# Antibody Fv substitutions against a DUF6566 domain

The target is a DUF6566 domain-containing protein from Bacteria candidate phyla.

Target sequence: MVQRKIFPAYGGYNVAVASEQMKDGKWAAVATITHSTGTGQRIIDLPIPNQRFETEEEAERSVVKMAMEWIDRNAPSEESGDPAKVA

Starting heavy (HC) and light (LC) chains, each numbered sequentially: VH: QVQLVQSGAEVKKPGASVKLSCKASGFTFTESYMSWVRQAPGQGLEWMGEIDIGDGYTNYAQKFQGRVTITADTSTSTAYMELSSLRSEDTAVYYCARRNRYYEVPSDSHEIEQGLSWGQGTLVTVSS VL: DIQMTQSPSSLSASVGDKVTITCHASQGILNRLAWYQQKPGKAPKPLIYAASLRESGVPSRFSGGGSGADYTLTISSLQPEDFATYYCQQRLQYPLTFGQGTKVEIK

Computed backbone of the complex, before any changes:
């Protein structure tokens, strides 16, 4: 029932998605973001909004979208070189 | 050493607001989430909301939506929680709690560290 | 909101006993569950993350298990310092709700 799918992103990020059918027949999914840097791999576990999904595909698309939005907000910070902007 | 030091106890009248502070040290402030959790006398823990300090995004429990504001000041490494329109049922100990935005996976470790730490708590008493 | 229900609400036990506390979520939470220990007048102390991973420095007598909607915290041999209240928290979905707590008392 639980499956993991990997969605490549940019900037060394990947999104791993796992989904599960709940007792009431609805679906939940979670995203785990991994970020490969020059020195290692970082893991970010994202909570999801309070929303239930009728299908596995809806649950997966929702968490992938949320994970990509997180990456968009956070991916370019190291390119600045200005300490005040990194803050 | 990681420390979260909260502001002192407050006594408020119904209808007032309170703004609590949580001063952080010993970790990278901007790579953290800061949560606020309260506990009424003799009761359990209640999650109120959190801020991703690095990007400023907040999430609040719907029960507090419109009354709670969580902020962070990166120049002083201090998080704040403001609760407005206070009622007697808001009497509680309020905790700040920190975790890393991420953790690393060491190749040979059987344990992980999320950098979870809690402040000492601040009692807010709301009485007529 | 995901509701978290702990069982039992309280228990009495002796030093050396095996103690099991359960936590039931109103829906499956994909192992996104944490456990905390709290003593009177103190802030909660983290024990378990992701249902089964011990936080660094937590004694090995503490273990977590379960899946789907049903999770357990087990203390294999209760020590004097383990008399406290224990809380579970789901971390799948905002708001990140807690169980009502389980008080472990000396018999």
């Amino acid at each position: 029932m639980v499956q993991r799918k990997i969605f490549p992103a940019y900037g060394g990020y990947n999104v791993a998605v796992a989904s599960e059918q709940m007792k009431d027949g609805k679906w939940a999914a979670v995203a785990t973001i991994t970020h490969s840097t020059g020195t290692g791999q970082r893991i970010i576990d994202l909570p999801i909004p309070n929303q239930r999904f009728e299908t596995e595909e809806e649950a997966e698309r929702s968490v992938v979208k949320m994970a990509m939005e997180w990456i968009d907000r956070n991916a370019p910070s190291e390119e600045s070189g200005d300490p005040a902007k990194v803050a | 050493q990681v420390q979260l030091v909260q502001s002192g106890a407050e006594v408020k009248k119904p209808g007032a607001s309170v703004k609590l502070s949580c001063k952080a040290s010993g970790f990278t402030f901007t790579e953290s989430y800061m949560s606020w959790v309260r506990q009424a006398p003799g009761q359990g823990l209640e999650w109120m909301g959190e801020i991703d300090i690095g990007d400023g995004y907040t999430n609040y429990a719907q029960k507090f939506q419109g009354r709670v504001t969580i902020t962070a000041d990166t120049s002083t490494s201090t998080a704040y929680m403001e609760l407005s329109s206070l009622r007697s049922e808001d009497t509680a100990v309020y905790y700040c709690a920190r975790r890393n935005r991420y953790y690393e996976v060491p190749s040979d470790s059987h344990e992980i560290e999320q950098g979870l730490s809690w402040g000492q708590g601040t009692l807010v008493t709301v009485s007529s | 909101d995901i509701q978290m229900t702990q069982s039992p609400s309280s228990l009495s036990a002796s030093v050396g006993d095996k103690v099991t506390i359960t936590c039931h979520a109103s829906q499956g939470i994909l192992n996104r569950l944490a456990w905390y220990q709290q003593k009177p007048g103190k802030a909660p102390k983290p024990l378990i993350y992701a249902a089964s991973l011990r936080e660094s420095g937590v004694p090995s007598r503490f273990s977590g298990g379960g899946s789907g909607a049903d999770y357990t915290l087990t203390i294999s041999s209760l020590q004097p310092e383990d008399f406290a209240t224990y809380y579970c928290q789901q971390r799948l979905q905002y708001p990140l709700t807690f169980g009502q707590g389980t008080k472990v008392e000396i018999k």

Every structure and binding effect described here is predicted by computation, not measured.

## 1. HC Tyr33Phe

HC Tyr33, in CDR-H1, grazes target Leu46 and Trp70. Removing its hydroxyl has a positive predicted effect, making this candidate the incumbent, the best design so far. Phe33 only brushes Leu46, but HC Asp52 and Asp55 gain hydrogen bonds to target Trp70 and Asn74, so the benefit may be indirect.

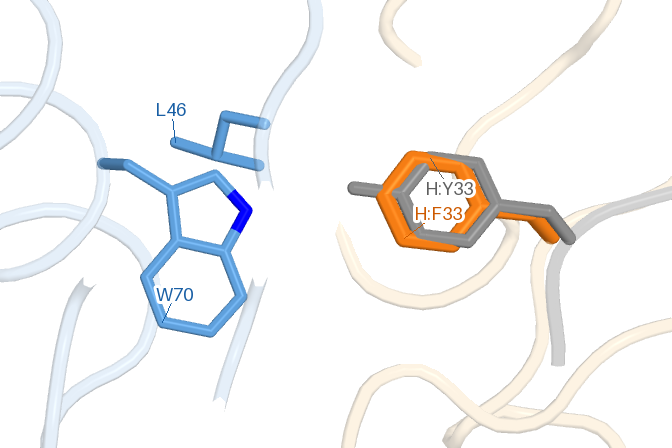
HC Tyr33Phe near target Leu46 and Trp70, with the old side chain gray, the new one orange and target residues blue. Throughout, dashed lines are the polar contacts of just the one model drawn; the description keeps to bonds found in a majority of the models.

## 2. HC Ser107Lys, LC Gly28Tyr

HC Ser107 (CDR-H3) has no stable contact, and LC Gly28 (CDR-L1) skims target Glu20. The predicted effect is neutral, and the incumbent stays. Tyr28 rests against Glu20 and Lys107 grazes target Thr39, apparently adding little.

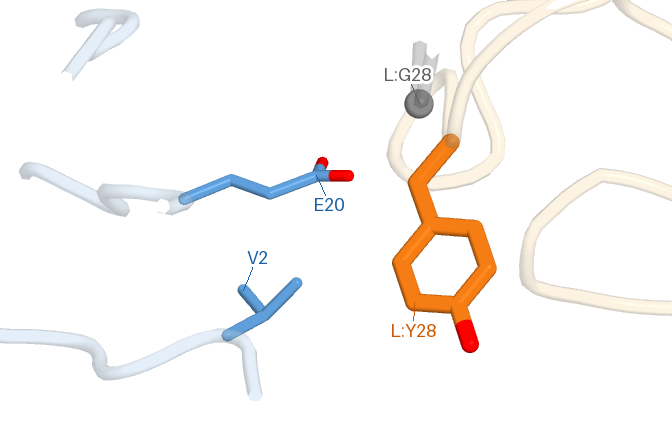
LC Gly28Tyr with target Val2 and Glu20.

## 3. HC Asp55Leu

HC Asp55 (CDR-H2) forms a salt bridge with target Arg73 and a hydrogen bond to Asn74. The predicted effect is negative, so leucine is dropped. It still touches Arg73 but can make neither polar interaction, which probably matters in this pose.

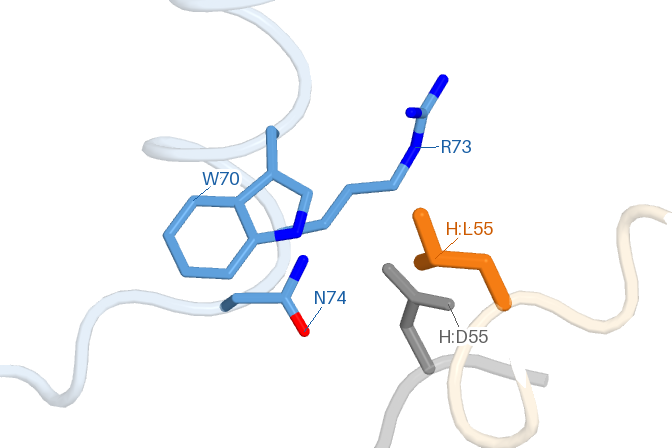
HC Asp55Leu with target Trp70, Arg73 and Asn74.

## 4. HC Arg101Gln

HC Arg101 (CDR-H3) lies against target Trp70 and Asn74, hydrogen-bonding to the latter. Glutamine has a negative predicted effect and is set aside. It hydrogen-bonds to Trp70 and pairs backbones with target Asp45, but HC Asp52 and Asp55 lose their links to target Trp70 and Arg73, perhaps outweighing the gains.

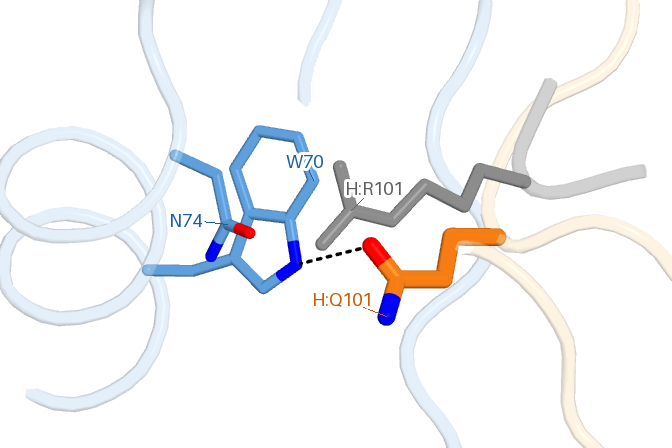
HC Arg101Gln with target Trp70 and Asn74.

## 5. HC Arg101Leu, LC Leu30Ile, LC Gln93Glu

HC Arg101 again starts against target Trp70 and Asn74. LC Leu30 (CDR-L1) touches target Val2 and Val30, and LC Gln93 (CDR-L3) touches target Ile48 and Asn50. Together the substitutions have a positive predicted effect and become the incumbent.

The pose shifts. Leu101 meets target Ile44 and pairs backbones with Asp45, Ile30 adds target Ala18, Ser19 and Glu20, and Glu93 forms a salt bridge with target Arg52. HC Arg99 gains a salt bridge to Asp45, while HC Asp55 loses Arg73. Hydrophobic fit and charge pairing plausibly both help, though no single substitution can be credited.

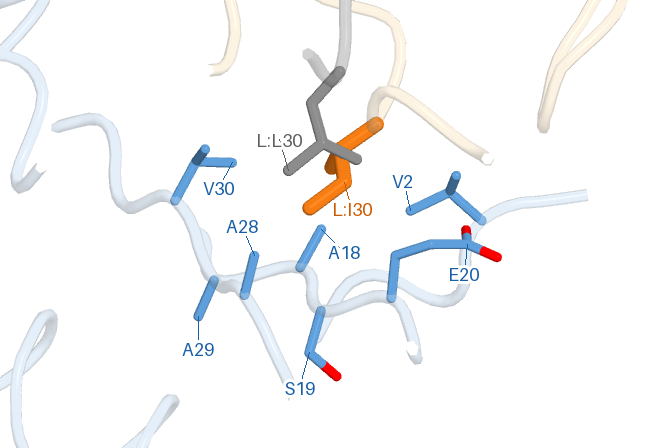
LC Leu30Ile with target Val2, Ala18, Ser19, Glu20 and Val30.

## 6. LC Ile30Val, LC Tyr94Lys

LC Ile30 covers the target patch around Ala18 and Val30, and LC Tyr94 (CDR-L3) lies on target Ile48 and Asn50. The predicted effect is strongly negative, and both are discarded. The smaller Val30 loses target Val2 and Ser19, while Lys94 keeps only a backbone hydrogen bond to Asn50. Reduced packing at either site could be responsible.

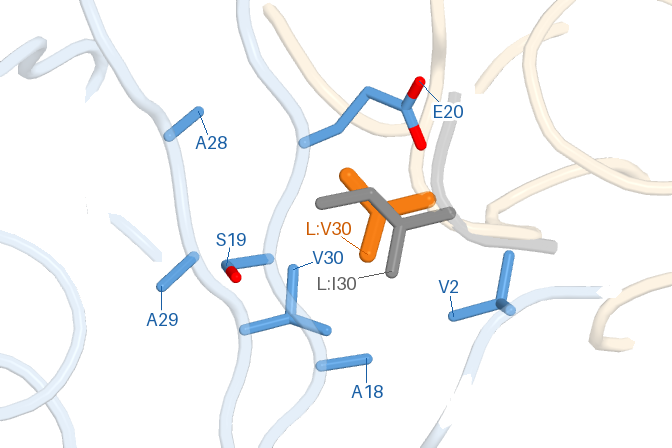
LC Ile30Val with target Val2, Ala18, Ser19, Glu20 and Val30.

## 7. HC Asp52Phe

HC Asp52 (CDR-H2) now lacks a persistent contact. Phenylalanine has a strongly negative predicted effect, leaving the incumbent in place. The ring reaches target Trp70 and Asn74, but the pose shifts, breaking the HC Arg99 salt bridge and HC Leu101 backbone bond to target Asp45. The displacement is likely the cost.

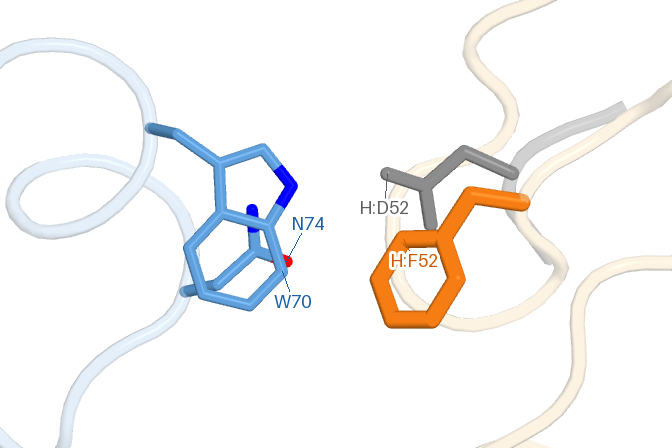
HC Asp52Phe with target Trp70 and Asn74, the old binder laid onto the new pose.

## 8. HC Glu104Asp, LC Arg32Gln

HC Glu104 (CDR-H3) leans on target Arg42 and forms a salt bridge with it. LC Arg32 (CDR-L1) touches target Val30 and pairs with Asp45. The predicted effect is positive, and both enter the incumbent. The shorter Asp104 preserves its salt bridge, while Gln32 keeps only Val30. With HC Arg99 already serving Asp45, a second arginine may be dispensable, but the contacts do not explain the gain.

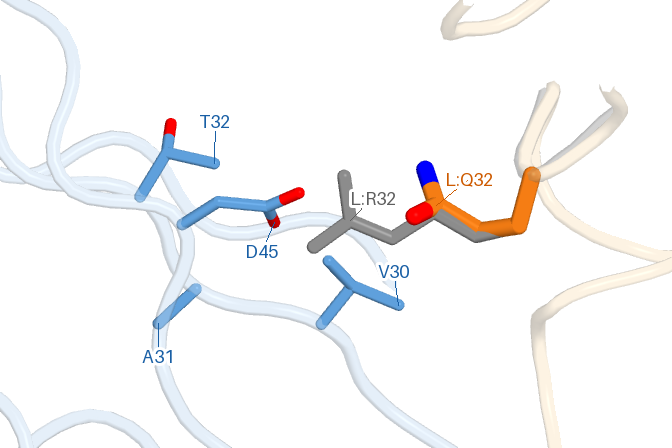
LC Arg32Gln with target Val30, Thr32 and Asp45.

## 9. HC Asp52Phe

In the new incumbent, HC Asp52 grazes target Pro47. This time the predicted effect is neutral, and aspartate stays. Phe52 finds no lasting contact and the pose holds, suggesting that the earlier penalty depended on the surrounding sequence.

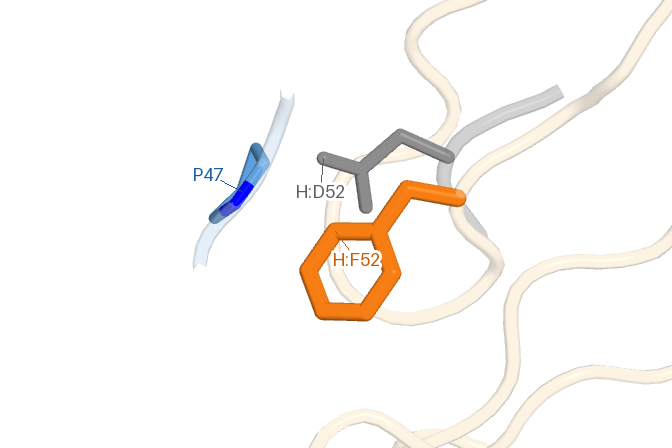
HC Asp52Phe with target Pro47.

## 10. HC Arg99Tyr

HC Arg99 (CDR-H3) holds target Asp45 by a salt bridge and a hydrogen bond to its backbone. The predicted effect is negative, so arginine remains. Tyr99 makes no stable contact, HC Leu101 loses target Ile44, and HC Tyr103 loses Asp45. Arginine seems to secure this stretch of the loop.

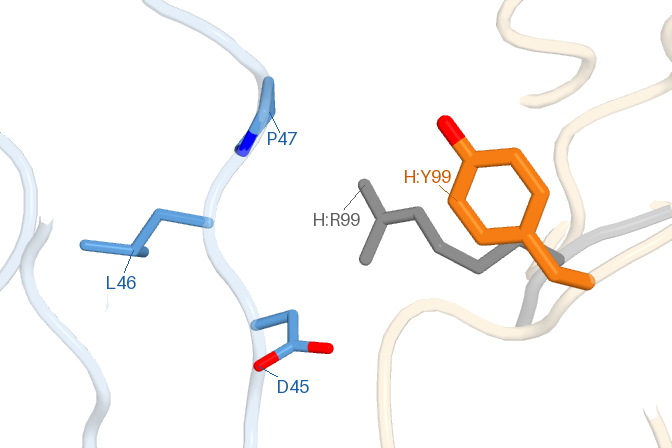
HC Arg99Tyr with target Asp45, Leu46 and Pro47.

## 11. HC Leu101Gln, LC Asn31Asp

HC Leu101 touches target Ile44 and pairs backbones with Asp45, while LC Asn31 (CDR-L1) has no regular partner. With a neutral predicted effect, neither is kept. Gln101 retains the backbone bond but loses Ile44, and Asp31 hydrogen-bonds to the backbone of target Val2. Loss and gain may cancel.

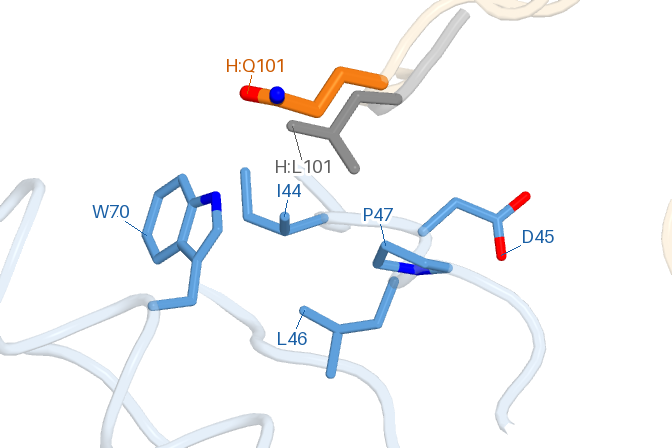
HC Leu101Gln with target Ile44, Asp45 and Trp70.

## 12. HC Arg99Phe, HC Tyr103Pro, HC Val105Gln

In CDR-H3, Arg99 holds target Asp45. Tyr103 and Val105 pair backbones with target Ile43 and Gln41 respectively, and both lean on Ile43. The predicted effect is strongly negative, and the incumbent stands.

In a shifted pose, Phe99 meets target Pro47, the Pro103 backbone hydrogen-bonds to target Trp70, and Gln105 brushes target Tyr13 and Asn74. Proline lacks the amide hydrogen used in strand pairing, so it may contribute to the disruption, alongside the lost charge and packing.

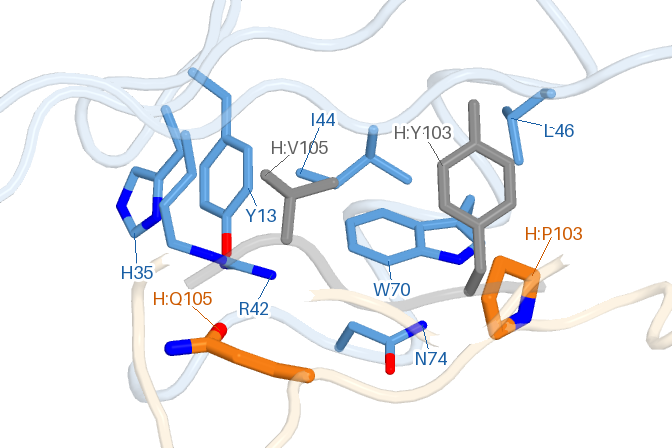
HC Tyr103Pro and Val105Gln with target Tyr13, Trp70 and Asn74, the old binder laid onto the new pose.

## 13. LC Tyr94Arg

LC Tyr94 rests on target Ile48. Arginine is neutral in predicted effect and is not carried forward. It hydrogen-bonds to the Ile48 backbone and engages target Asn50, while LC Gln32 and Leu92 pick up Ile48. These contacts probably compensate for the ring.

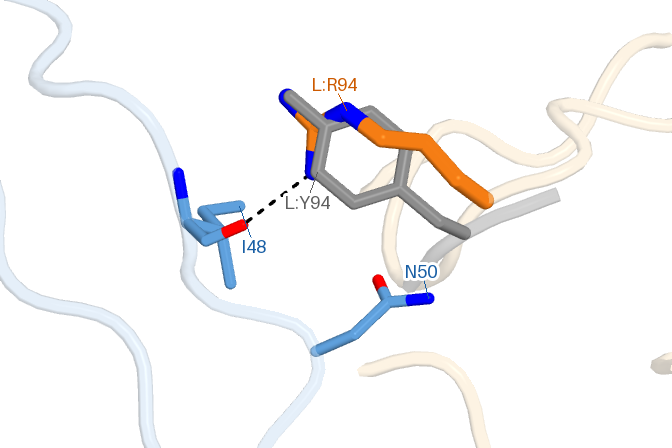
LC Tyr94Arg with target Ile48 and Asn50.

## 14. HC Ser107Asp, HC Ile112Ala, LC Glu55Pro

HC Ser107 now hydrogen-bonds to the backbone of target Thr39 and Gly40. HC Ile112 (CDR-H3) and LC Glu55 (CDR-L2) make no consistent contact. The set has a negative predicted effect and is dropped. Asp107 keeps the backbone pairing with Thr39 but loses serine's side-chain bonds, and LC Tyr49 releases target Asp45. Ala112 and Pro55 remain out of contact, though they could alter loop shape.

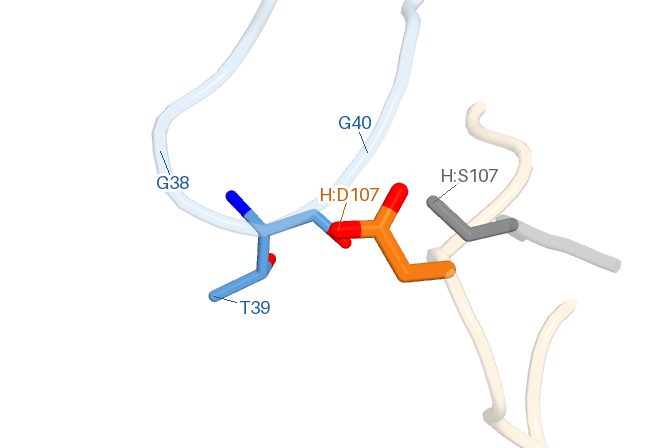
HC Ser107Asp with target Gly38, Thr39 and Gly40.

## 15. LC Leu92Ile, LC Glu93Lys, LC Tyr94Ser

In CDR-L3, Leu92 touches target Met22, Glu93 pairs with target Arg52, and Tyr94 covers target Ile48. The predicted effect is strongly negative, and none is retained. Ile92 merely skims Ile48, while Lys93 and Ser94 disengage. Placing a positive charge near Arg52 and thinning the packing probably both hurt.

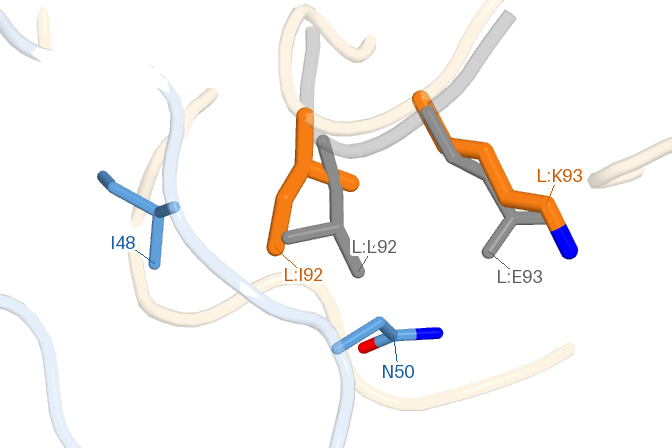
LC Leu92Ile and Glu93Lys with target Ile48 and Asn50, the old binder laid onto the new pose.

## 16. HC Arg99Lys, LC Gly28Thr, LC Glu93Asn

HC Arg99 and LC Glu93 form salt bridges with target Asp45 and Arg52, and LC Gly28 grazes target Glu20 and Met22. A strongly negative predicted effect leaves the incumbent unchanged. Thr28 hydrogen-bonds to Glu20 and Asn93 touches target Pro49 and Asn50, but both salt bridges vanish, the likeliest cause. Lys99 loses contact despite its charge, hinting that arginine's reach and shape matter.

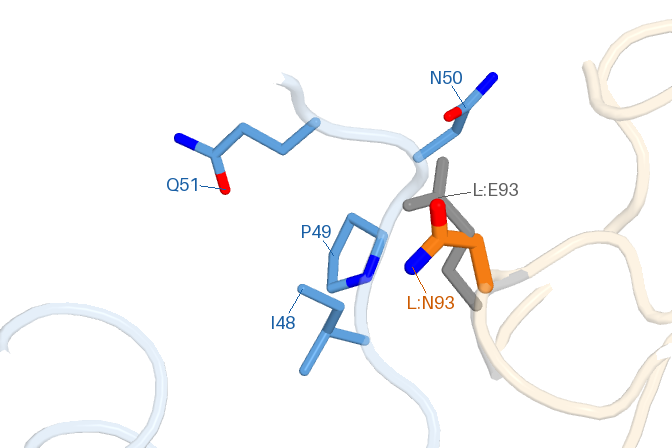
LC Glu93Asn with target Ile48, Pro49 and Asn50, the old binder laid onto the new pose.

## The resulting design

Candidate 8 is the overall best, carrying HC Tyr33Phe, Arg101Leu and Glu104Asp with LC Leu30Ile, Arg32Gln and Gln93Glu. Its modelled interface is confident, and the predicted effect relative to the start is strongly positive.

Final sequences: VH: QVQLVQSGAEVKKPGASVKLSCKASGFTFTESFMSWVRQAPGQGLEWMGEIDIGDGYTNYAQKFQGRVTITADTSTSTAYMELSSLRSEDTAVYYCARRNLYYDVPSDSHEIEQGLSWGQGTLVTVSS VL: DIQMTQSPSSLSASVGDKVTITCHASQGIINQLAWYQQKPGKAPKPLIYAASLRESGVPSRFSGGGSGADYTLTISSLQPEDFATYYCQQRLEYPLTFGQGTKVEIK

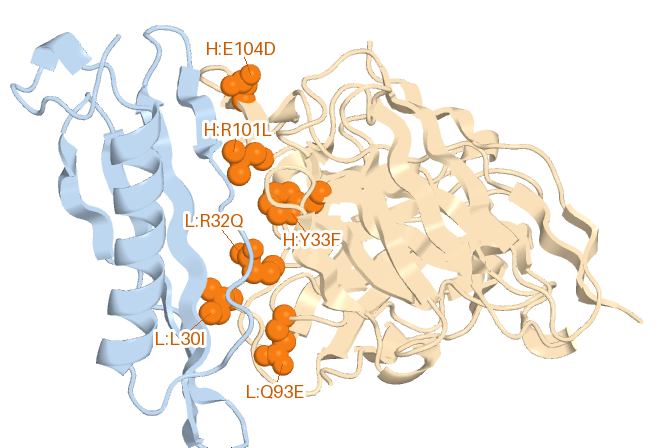
The final complex, with the target pale blue, the binder pale orange and side chains that differ from the start as orange spheres.

## What the target wants

The predictions favor a CDR-H3 that pairs backbones with the target from Thr39 to Asp45, through HC Leu101, Tyr103, Val105 and Ser107. Hydrophobic or aromatic side chains at HC 101, 102, 103 and 105 cover target Ile43 and Ile44. Three salt bridges accompany this pairing: HC Arg99 to target Asp45, HC Asp104 to target Arg42, and LC Glu93 to target Arg52. Only the first is probed by a lone substitution.

Elsewhere, the models favor LC Ile30 on the patch around target Val30, LC Leu92 on target Met22, and HC Phe33 against target Pro47. LC 94 accepts tyrosine or arginine beside target Ile48.

They argue against replacing HC Arg99 or adding bulk that displaces CDR-H3. On evidence from combined substitutions only, they also disfavor proline in the paired segment, aspartate at HC 107, shrinking LC Ile30, and removing the negative charge at LC 93.